User: My target is a blue (type 1) copper domain-containing protein from Actinomycetota. The site is made mostly of loops.

Target sequence: MQRSTKVTLAAVLFSSVLAACGGSSASESVVIPDTVGLEVHAVSGLKFDASSYTATAGDIEVAYVNEDSIRHTLVVVEGDTKVGSFELKVNKSGDVDLGTINLPAGNYVLLCTVPGHQNMKADLTVK

Starting minibinder, 88 residues: GEEELAKRIVKRVVNLVGPGKVSPEHVLKLYEVLLSVGPKFLKKFAKNVDKMKSVKDVIKFVEKNRNEIEKYDYEALMNILKKLEALQ

The two are predicted to dock like this:
């Protein structure tokens, strides 16, 4: 019985590809892992890049990308209640923050919590 | 509330620069940064902005009060103010 040592050279190739492919022209230091299940961008206008998002229930890896020149945060709210201690923060243009949140199927809201950004929100449908 | 205070500051700063020199993009960015700096500093800024005679005076006021502003909010505010000073 082979223990899959046979071509796990895919792990080596994967590592090389990540190192070699970093730094594209636009967001050179921005690398979004394949495991990310929700990608949210903060953009000019004190808003997210969409008004609604979807994700698959369970452990969701979230990437938060700042395309704006102002700092932003990202939290998840169900009804009037913030979900756990989940919070992502980006401070400068091009910043990326990563985190994982466990969400059952349901309807949520993404919010920025920077004072004065209270209208910066989007719907999140988790199925 | 904070929106009214931010609009007052923007109006005064635009007048200091010269209304015909300021683009809508500059106005929007200044407004958005002012909404981000927090209500305590925003009130202080609004109370003092009519005393300022140039964008350079505005920059000096913000520098003097740097410790009342979150680091990244201060950097964003200074960036837009320096762009506006260059138009003056």
């Amino acid at each position: 019985m082979q223990r899959s040592t046979k071509v796990t050279l895919a792990a080596v190739l994967f590592s090389s590809v990540l190192a070699a492919c970093g730094g594209s022209s636009a967001s050179e230091s921005v690398v979004i892992p394949d495991t990310v299940g929700l990608e949210v961008h903060a953009v000019s206008g004190l808003k997210f890049d969409a008004s609604s998002y979807t994700a698959t229930a369970g452990d969701i890896e979230v990437a938060y990308v700042n395309e704006d020149s102002i700092r932003h945060t990202l939290v998840v709210v169900e009804g009037d209640t913030k979900v756990g201690s989940f919070e992502l923060k980006v401070n400068k243009s091009g910043d990326v923050d990563l985190g994982t949140i466990n969400l059952p199927a349901g309807n949520y809201v993404l919010l920025c919590t920077v004072p004065g950004h209270q209208n910066m929100k989007a719907d999140l449908t988790v199925k | 509330g904070e929106e009214e205070l931010a609009k007052r500051i923007v109006k005064r700063v635009v007048n200091l620069v010269g209304p015909g020199k300021v683009s809508p993009e500059h106005v929007l960015k200044l407004y958005e940064v002012l909404l981000s700096v927090g209500p305590k500093f925003l009130k202080k800024f609004a109370k003092n902005v009519d005393k300022m005679k140039s964008v350079k005076d505005v920059i000096k006021f913000v520098e003097k009060n740097r410790n009342e502003i979150e680091k990244y909010d201060y950097e964003a505010l200074m960036n837009i103010l320096k762009k506006l000073e260059a138009l003056q």

How do they meet?

Advisor: All structures and outcomes here are computed predictions, not measurements, and real binding may differ.

On binder helix 2, K29 forms a salt bridge with target D68, hydrogen-bonds to target S69 and, like V33, rests against target I70. Binder E32 lies on target G45 and L46, and binder S36 meets target H117. Binder E70, in a loop, joins Y72 and D73 of helix 5 around target R71.

User: What does L35Q/D73A/E75D do?

Advisor: Binder L35 grazes target L46, P115 and G116, binder D73 pairs with target R71, and binder E75 brushes target K92. The design is far inferior by the score and cannot be placed confidently. Losing the salt bridge may contribute, but the mutations' effects are not separable.

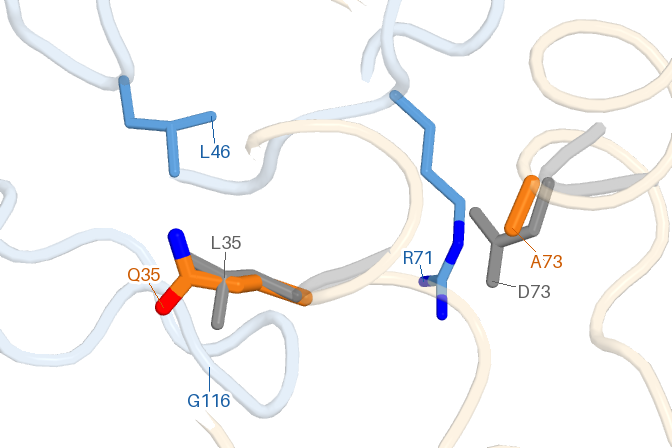
L35Q and D73A on the earlier pose, with old side chains gray, new ones orange, and target L46, R71 and G116 blue. Here and below, any dashes link polar atoms that lie close in one sampled model; the text follows the consensus of the predictions, so the two can differ.

User: And A76G?

Advisor: Binder A76, in helix 5, lightly touches target S69. By the score, this design is far inferior to the start, with no reliable pose. Glycine's flexibility may loosen the helix carrying binder Y72 and D73.

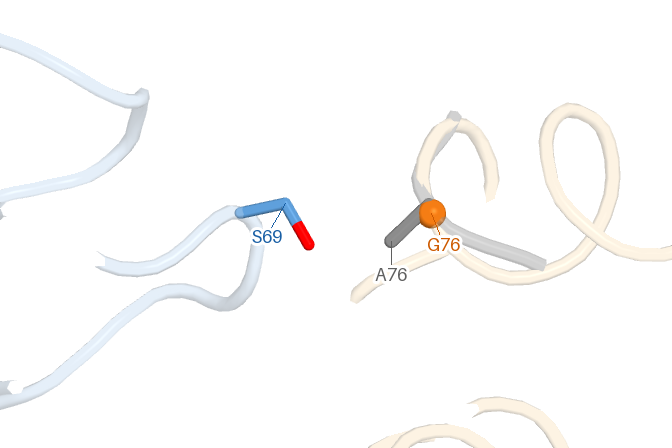
A76G on the earlier pose, beside target S69.

User: What about L28Q?

Advisor: Binder L28, in helix 2, has no stable target contact. The mutation is superior by the score, so this design becomes the incumbent, the base for further mutations. Glutamine makes no lasting contact either, but binder K29 switches its hydrogen bond from target S69 to S44, and binder S36 loses its packing against target H117. The benefit is presumably indirect.

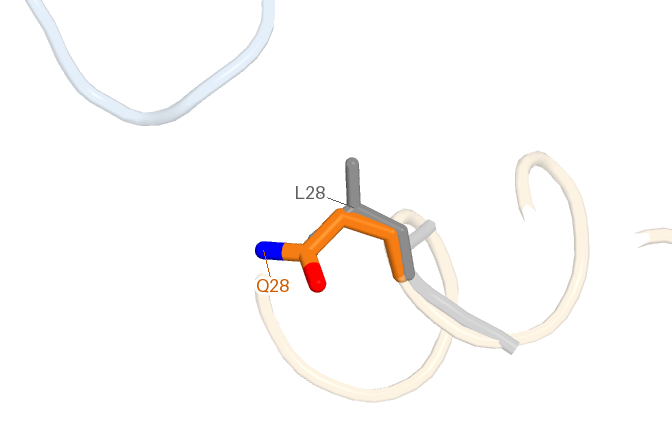
L28Q, with no target residue nearby.

User: How does M78K fare?

Advisor: Binder M78, in helix 5, makes no consistent contact with the target. The score is about level, and the incumbent stays. Lysine finds no partner either.

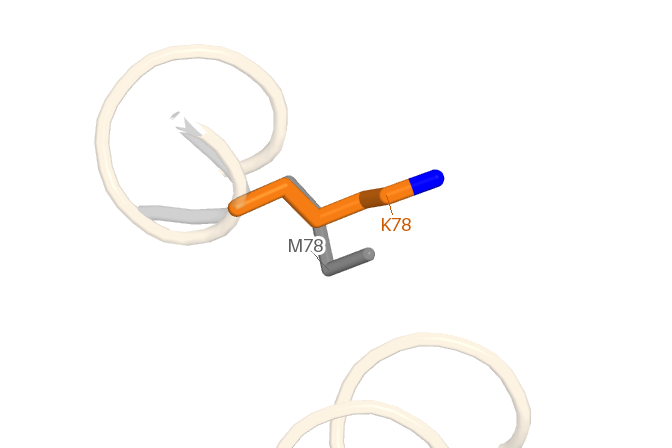
M78K, with no target residue close enough to draw.

User: What happens with S36Q?

Advisor: Binder S36 hydrogen-bonds to target H117. The result is far inferior by the score. Glutamine keeps that bond and reaches target I70 and V114, but binder E32 loses target G45 and binder V33 loses target I70. The longer side chain probably pushes its neighbours out of place.

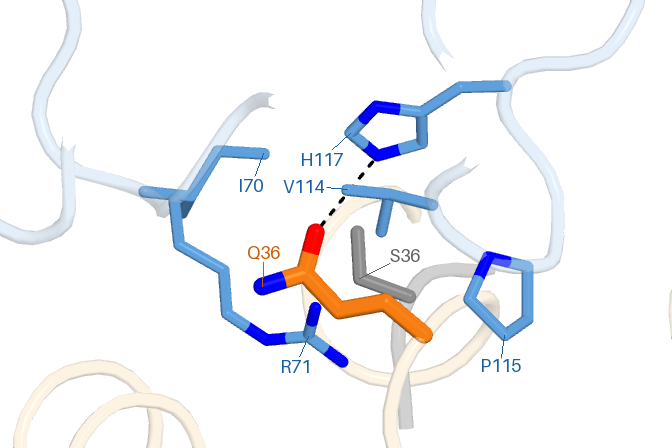
S36Q among target I70, R71, V114, P115 and H117.

User: And V33E/L35M/Y72I?

Advisor: Binder V33 sits against target I70, binder L35 skims target L46, P115 and G116, and binder Y72 lies across target R71, N91 and K92. This combination is far inferior by the score, and its placement is uncertain. Putting a charge against isoleucine or removing the broad aromatic ring could each be costly.

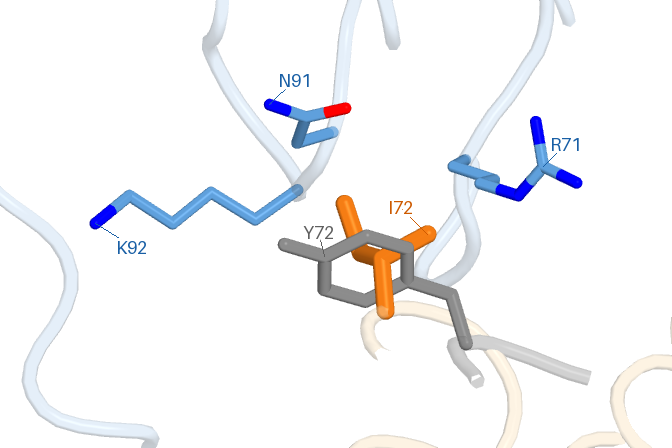
Y72I beside target R71, N91 and K92.

User: What does R12K do?

Advisor: Binder R12, in helix 1, has no regular target partner. The design roughly ties with the incumbent and is not kept. Lysine preserves the charge and likewise stays out of the interface.

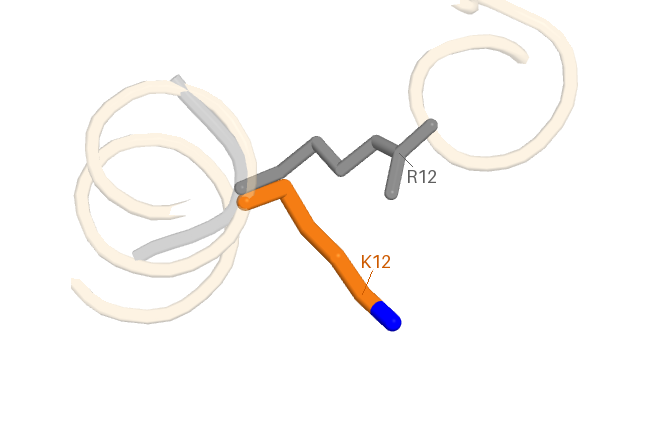
R12K, with no target residue nearby.

User: What about E32Y?

Advisor: Binder E32 hydrogen-bonds to the target G45 backbone and contacts G45 and L46, though it lies near the like-charged target D68. The score rates the mutation far inferior. Tyrosine keeps the packing without the hydrogen bond, and binder K29 loses target S44, D68 and I70. Disturbance from the bulky ring seems to outweigh any relief of repulsion.

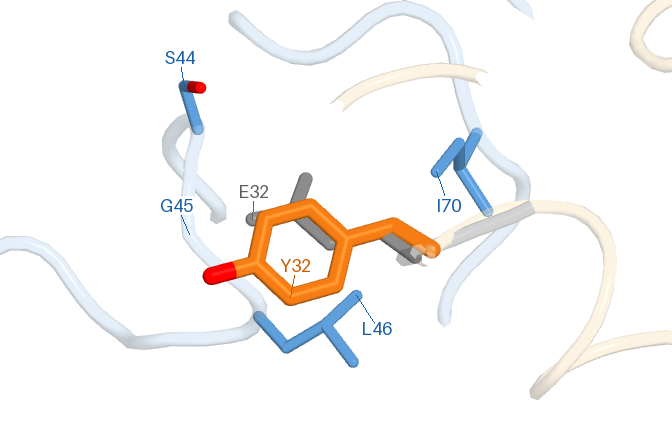
E32Y near target S44, G45, L46 and I70.

User: How does K29E/E32V/E75F fare?

Advisor: Binder K29 engages target S44, D68 and I70, binder E32 meets target G45 and L46, and binder E75 just reaches target K92. The design is far inferior by the score, with no dependable pose. Reversing the charge opposite target D68 is a plausible cause, though not isolated.

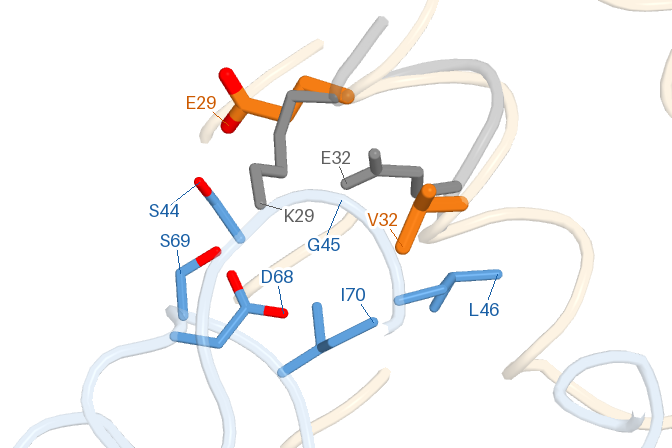
K29E and E32V facing target S44, G45, L46, D68, S69 and I70.

User: And D73N?

Advisor: Binder D73 lies against target R71 in a salt bridge. By the score, asparagine is far inferior. It hydrogen-bonds to that arginine's backbone instead, while binder L35 settles onto target L46 and binder K29 loses target S44 and I70. Since asparagine is similar in size but neutral, the negative charge probably matters.

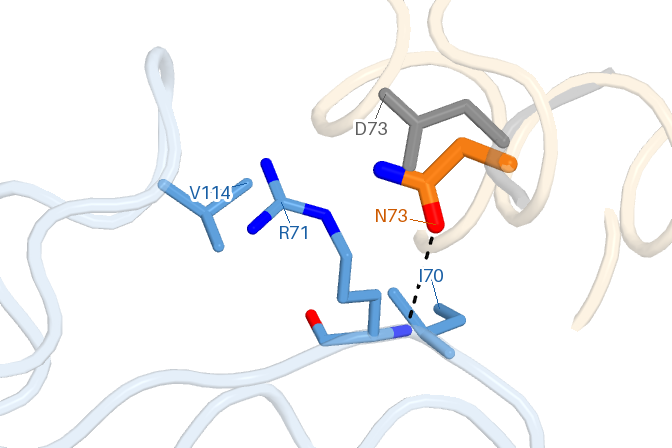
D73N near target I70, R71 and V114, with the old binder laid onto the new pose.

User: What does E75F do alone?

Advisor: Binder E75 only brushes target K92. This design is inferior by the score. Phenylalanine finds no steady partner, binder K29 leaves target I70, and binder E70 loses a salt bridge to target R71. Glutamate may help by keeping this face acidic opposite the target's basic residues.

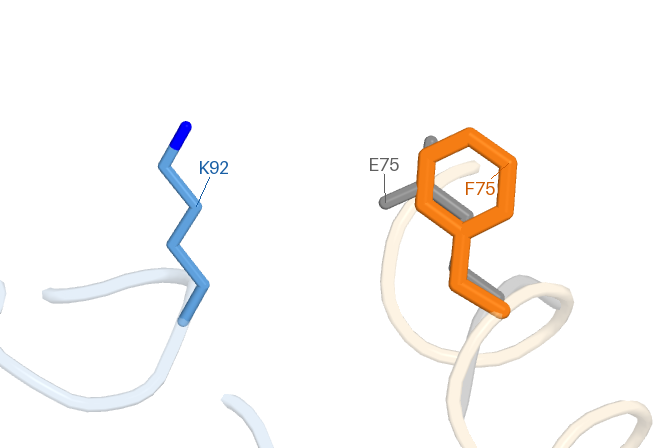
E75F near target K92.

User: What about V33M?

Advisor: Binder V33 rests on target I70. The design is superior by the score and becomes the incumbent, retaining L28Q. Methionine keeps that contact and binder S36 regains packing against target H117, although binder E32 loses its hydrogen bond to target G45. A longer, flexible hydrophobic side chain may fit the isoleucine better.

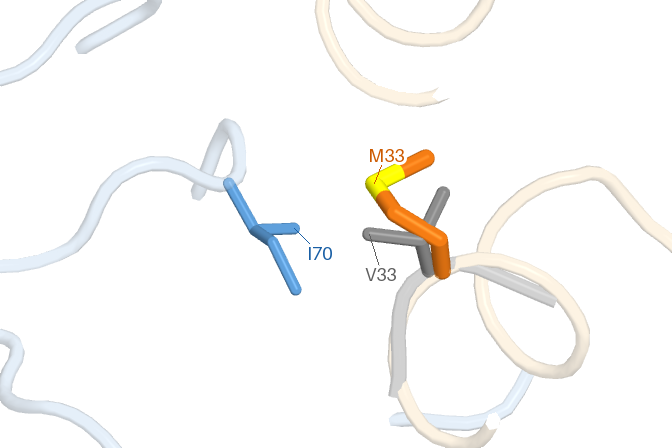
V33M beside target I70.

User: And E32D/P39I/D73E?

Advisor: Binder E32 contacts target G45 and L46, binder D73 pairs with target R71, and binder P39, in helix 3, has no stable contact. Together the mutations are far inferior by the score. Binder D32 hydrogen-bonds to the target G45 backbone, binder E73 keeps the salt bridge without the packing, and binder I39 stays uninvolved. Binder L35 moves against target L46, but binder K29 loses target S44, D68 and I70. The acids' lengths may matter alongside their charge, though no single mutation can be blamed.

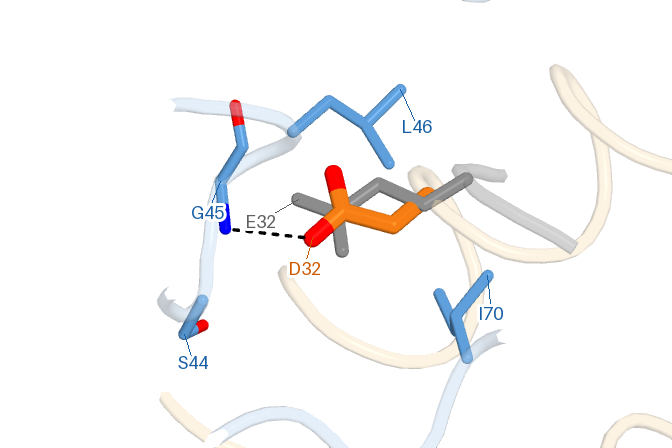
E32D near target S44, G45, L46 and I70.

User: How does V58I fare?

Advisor: Binder V58, in helix 4, lacks a steady target contact. The score is essentially unchanged, so valine stays. Isoleucine is chemically similar and also remains outside the interface.

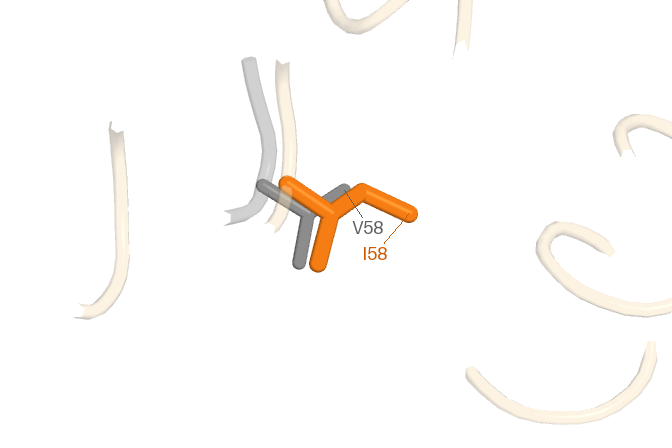
V58I, with no target residue nearby.

User: What happens with L35G?

Advisor: Binder L35 grazes target L46, P115 and G116. The design proves far inferior by the score. Glycine still skims the latter two, but packing is lost between binder K29, E32 and S36 and target I70, G45 and H117, respectively. Such widespread losses suggest a less stable helix 2.

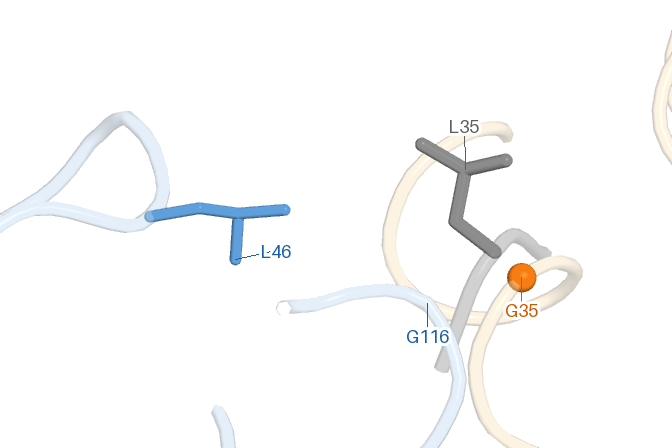
L35G beside target L46 and G116.

User: And S36M?

Advisor: Binder S36 nestles against target H117 and hydrogen-bonds to it. Methionine is far inferior by the score. It touches target I70, R71, V114 and H117, but the hydrogen bond goes, as does the packing of binder K29, E32 and Y72 against target I70, G45 and R71, respectively. As with glutamine, extra bulk seems to gain local contacts at the wider interface's expense.

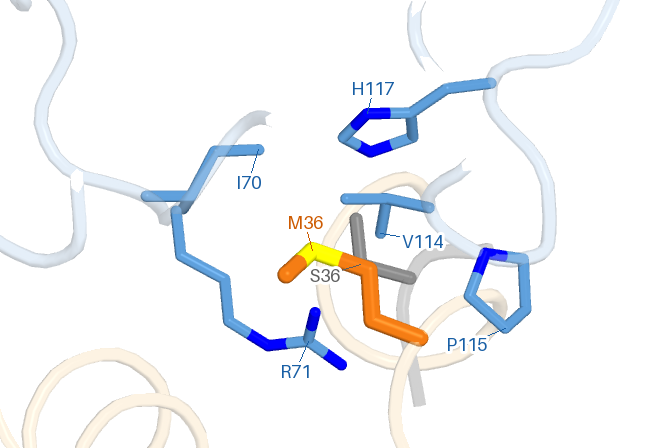
S36M among target I70, R71, V114, P115 and H117.

User: What about N15K/H26Q/L84F?

Advisor: Binder N15, H26 and L84 sit in helices 1, 2 and 5, none in steady contact with the target. Superior by the score, this design becomes the incumbent. The new residues make no lasting contacts that would explain the gain, and none can be credited alone.

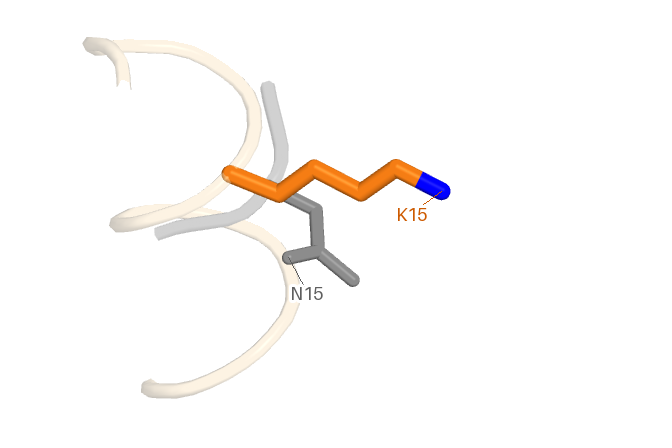
N15K, with no target residue nearby.

User: Which design is best overall?

Advisor: The one carrying N15K/H26Q/L28Q/V33M/L84F. It is far superior to the start by the score, with a confidently predicted interface.

Final sequence: GEEELAKRIVKRVVKLVGPGKVSPEQVQKLYEMLLSVGPKFLKKFAKNVDKMKSVKDVIKFVEKNRNEIEKYDYEALMNILKKFEALQ

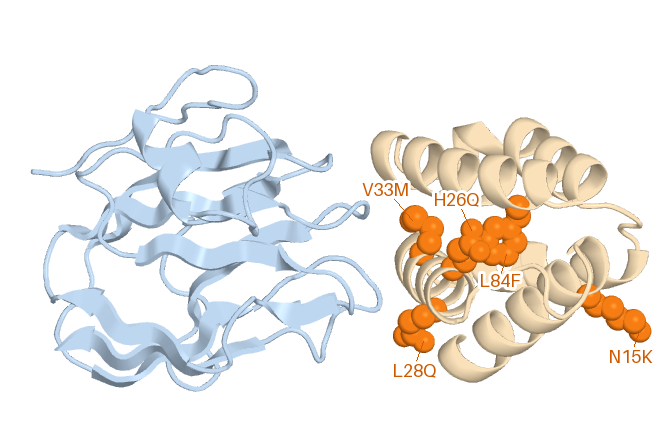
The final complex, with the target pale blue, the binder pale orange and side chains that differ from the start as orange spheres.

User: What does this target want from a binder?

Advisor: On binder helix 2, the predictions favor lysine at 29 to reach target S44, D68 and I70, and glutamate at 32 against target G45 and L46, with a backbone hydrogen bond to G45 in the best design. They prefer hydrophobic methionine at 33 on target I70 and small, polar serine at 36 against target H117. Around target R71, they favor acidic binder E70 and D73, with binder Y72 extending to target N91 and K92, although positions 70 and 72 are never varied alone.

They disfavor bulk at binder position 36, aromatic rings at 32 or 75, loss of charge at 73, and glycine at helical positions 35 and 76. Mutations without direct target contact can help, whereas new contacts that displace existing ones are not expected to strengthen binding.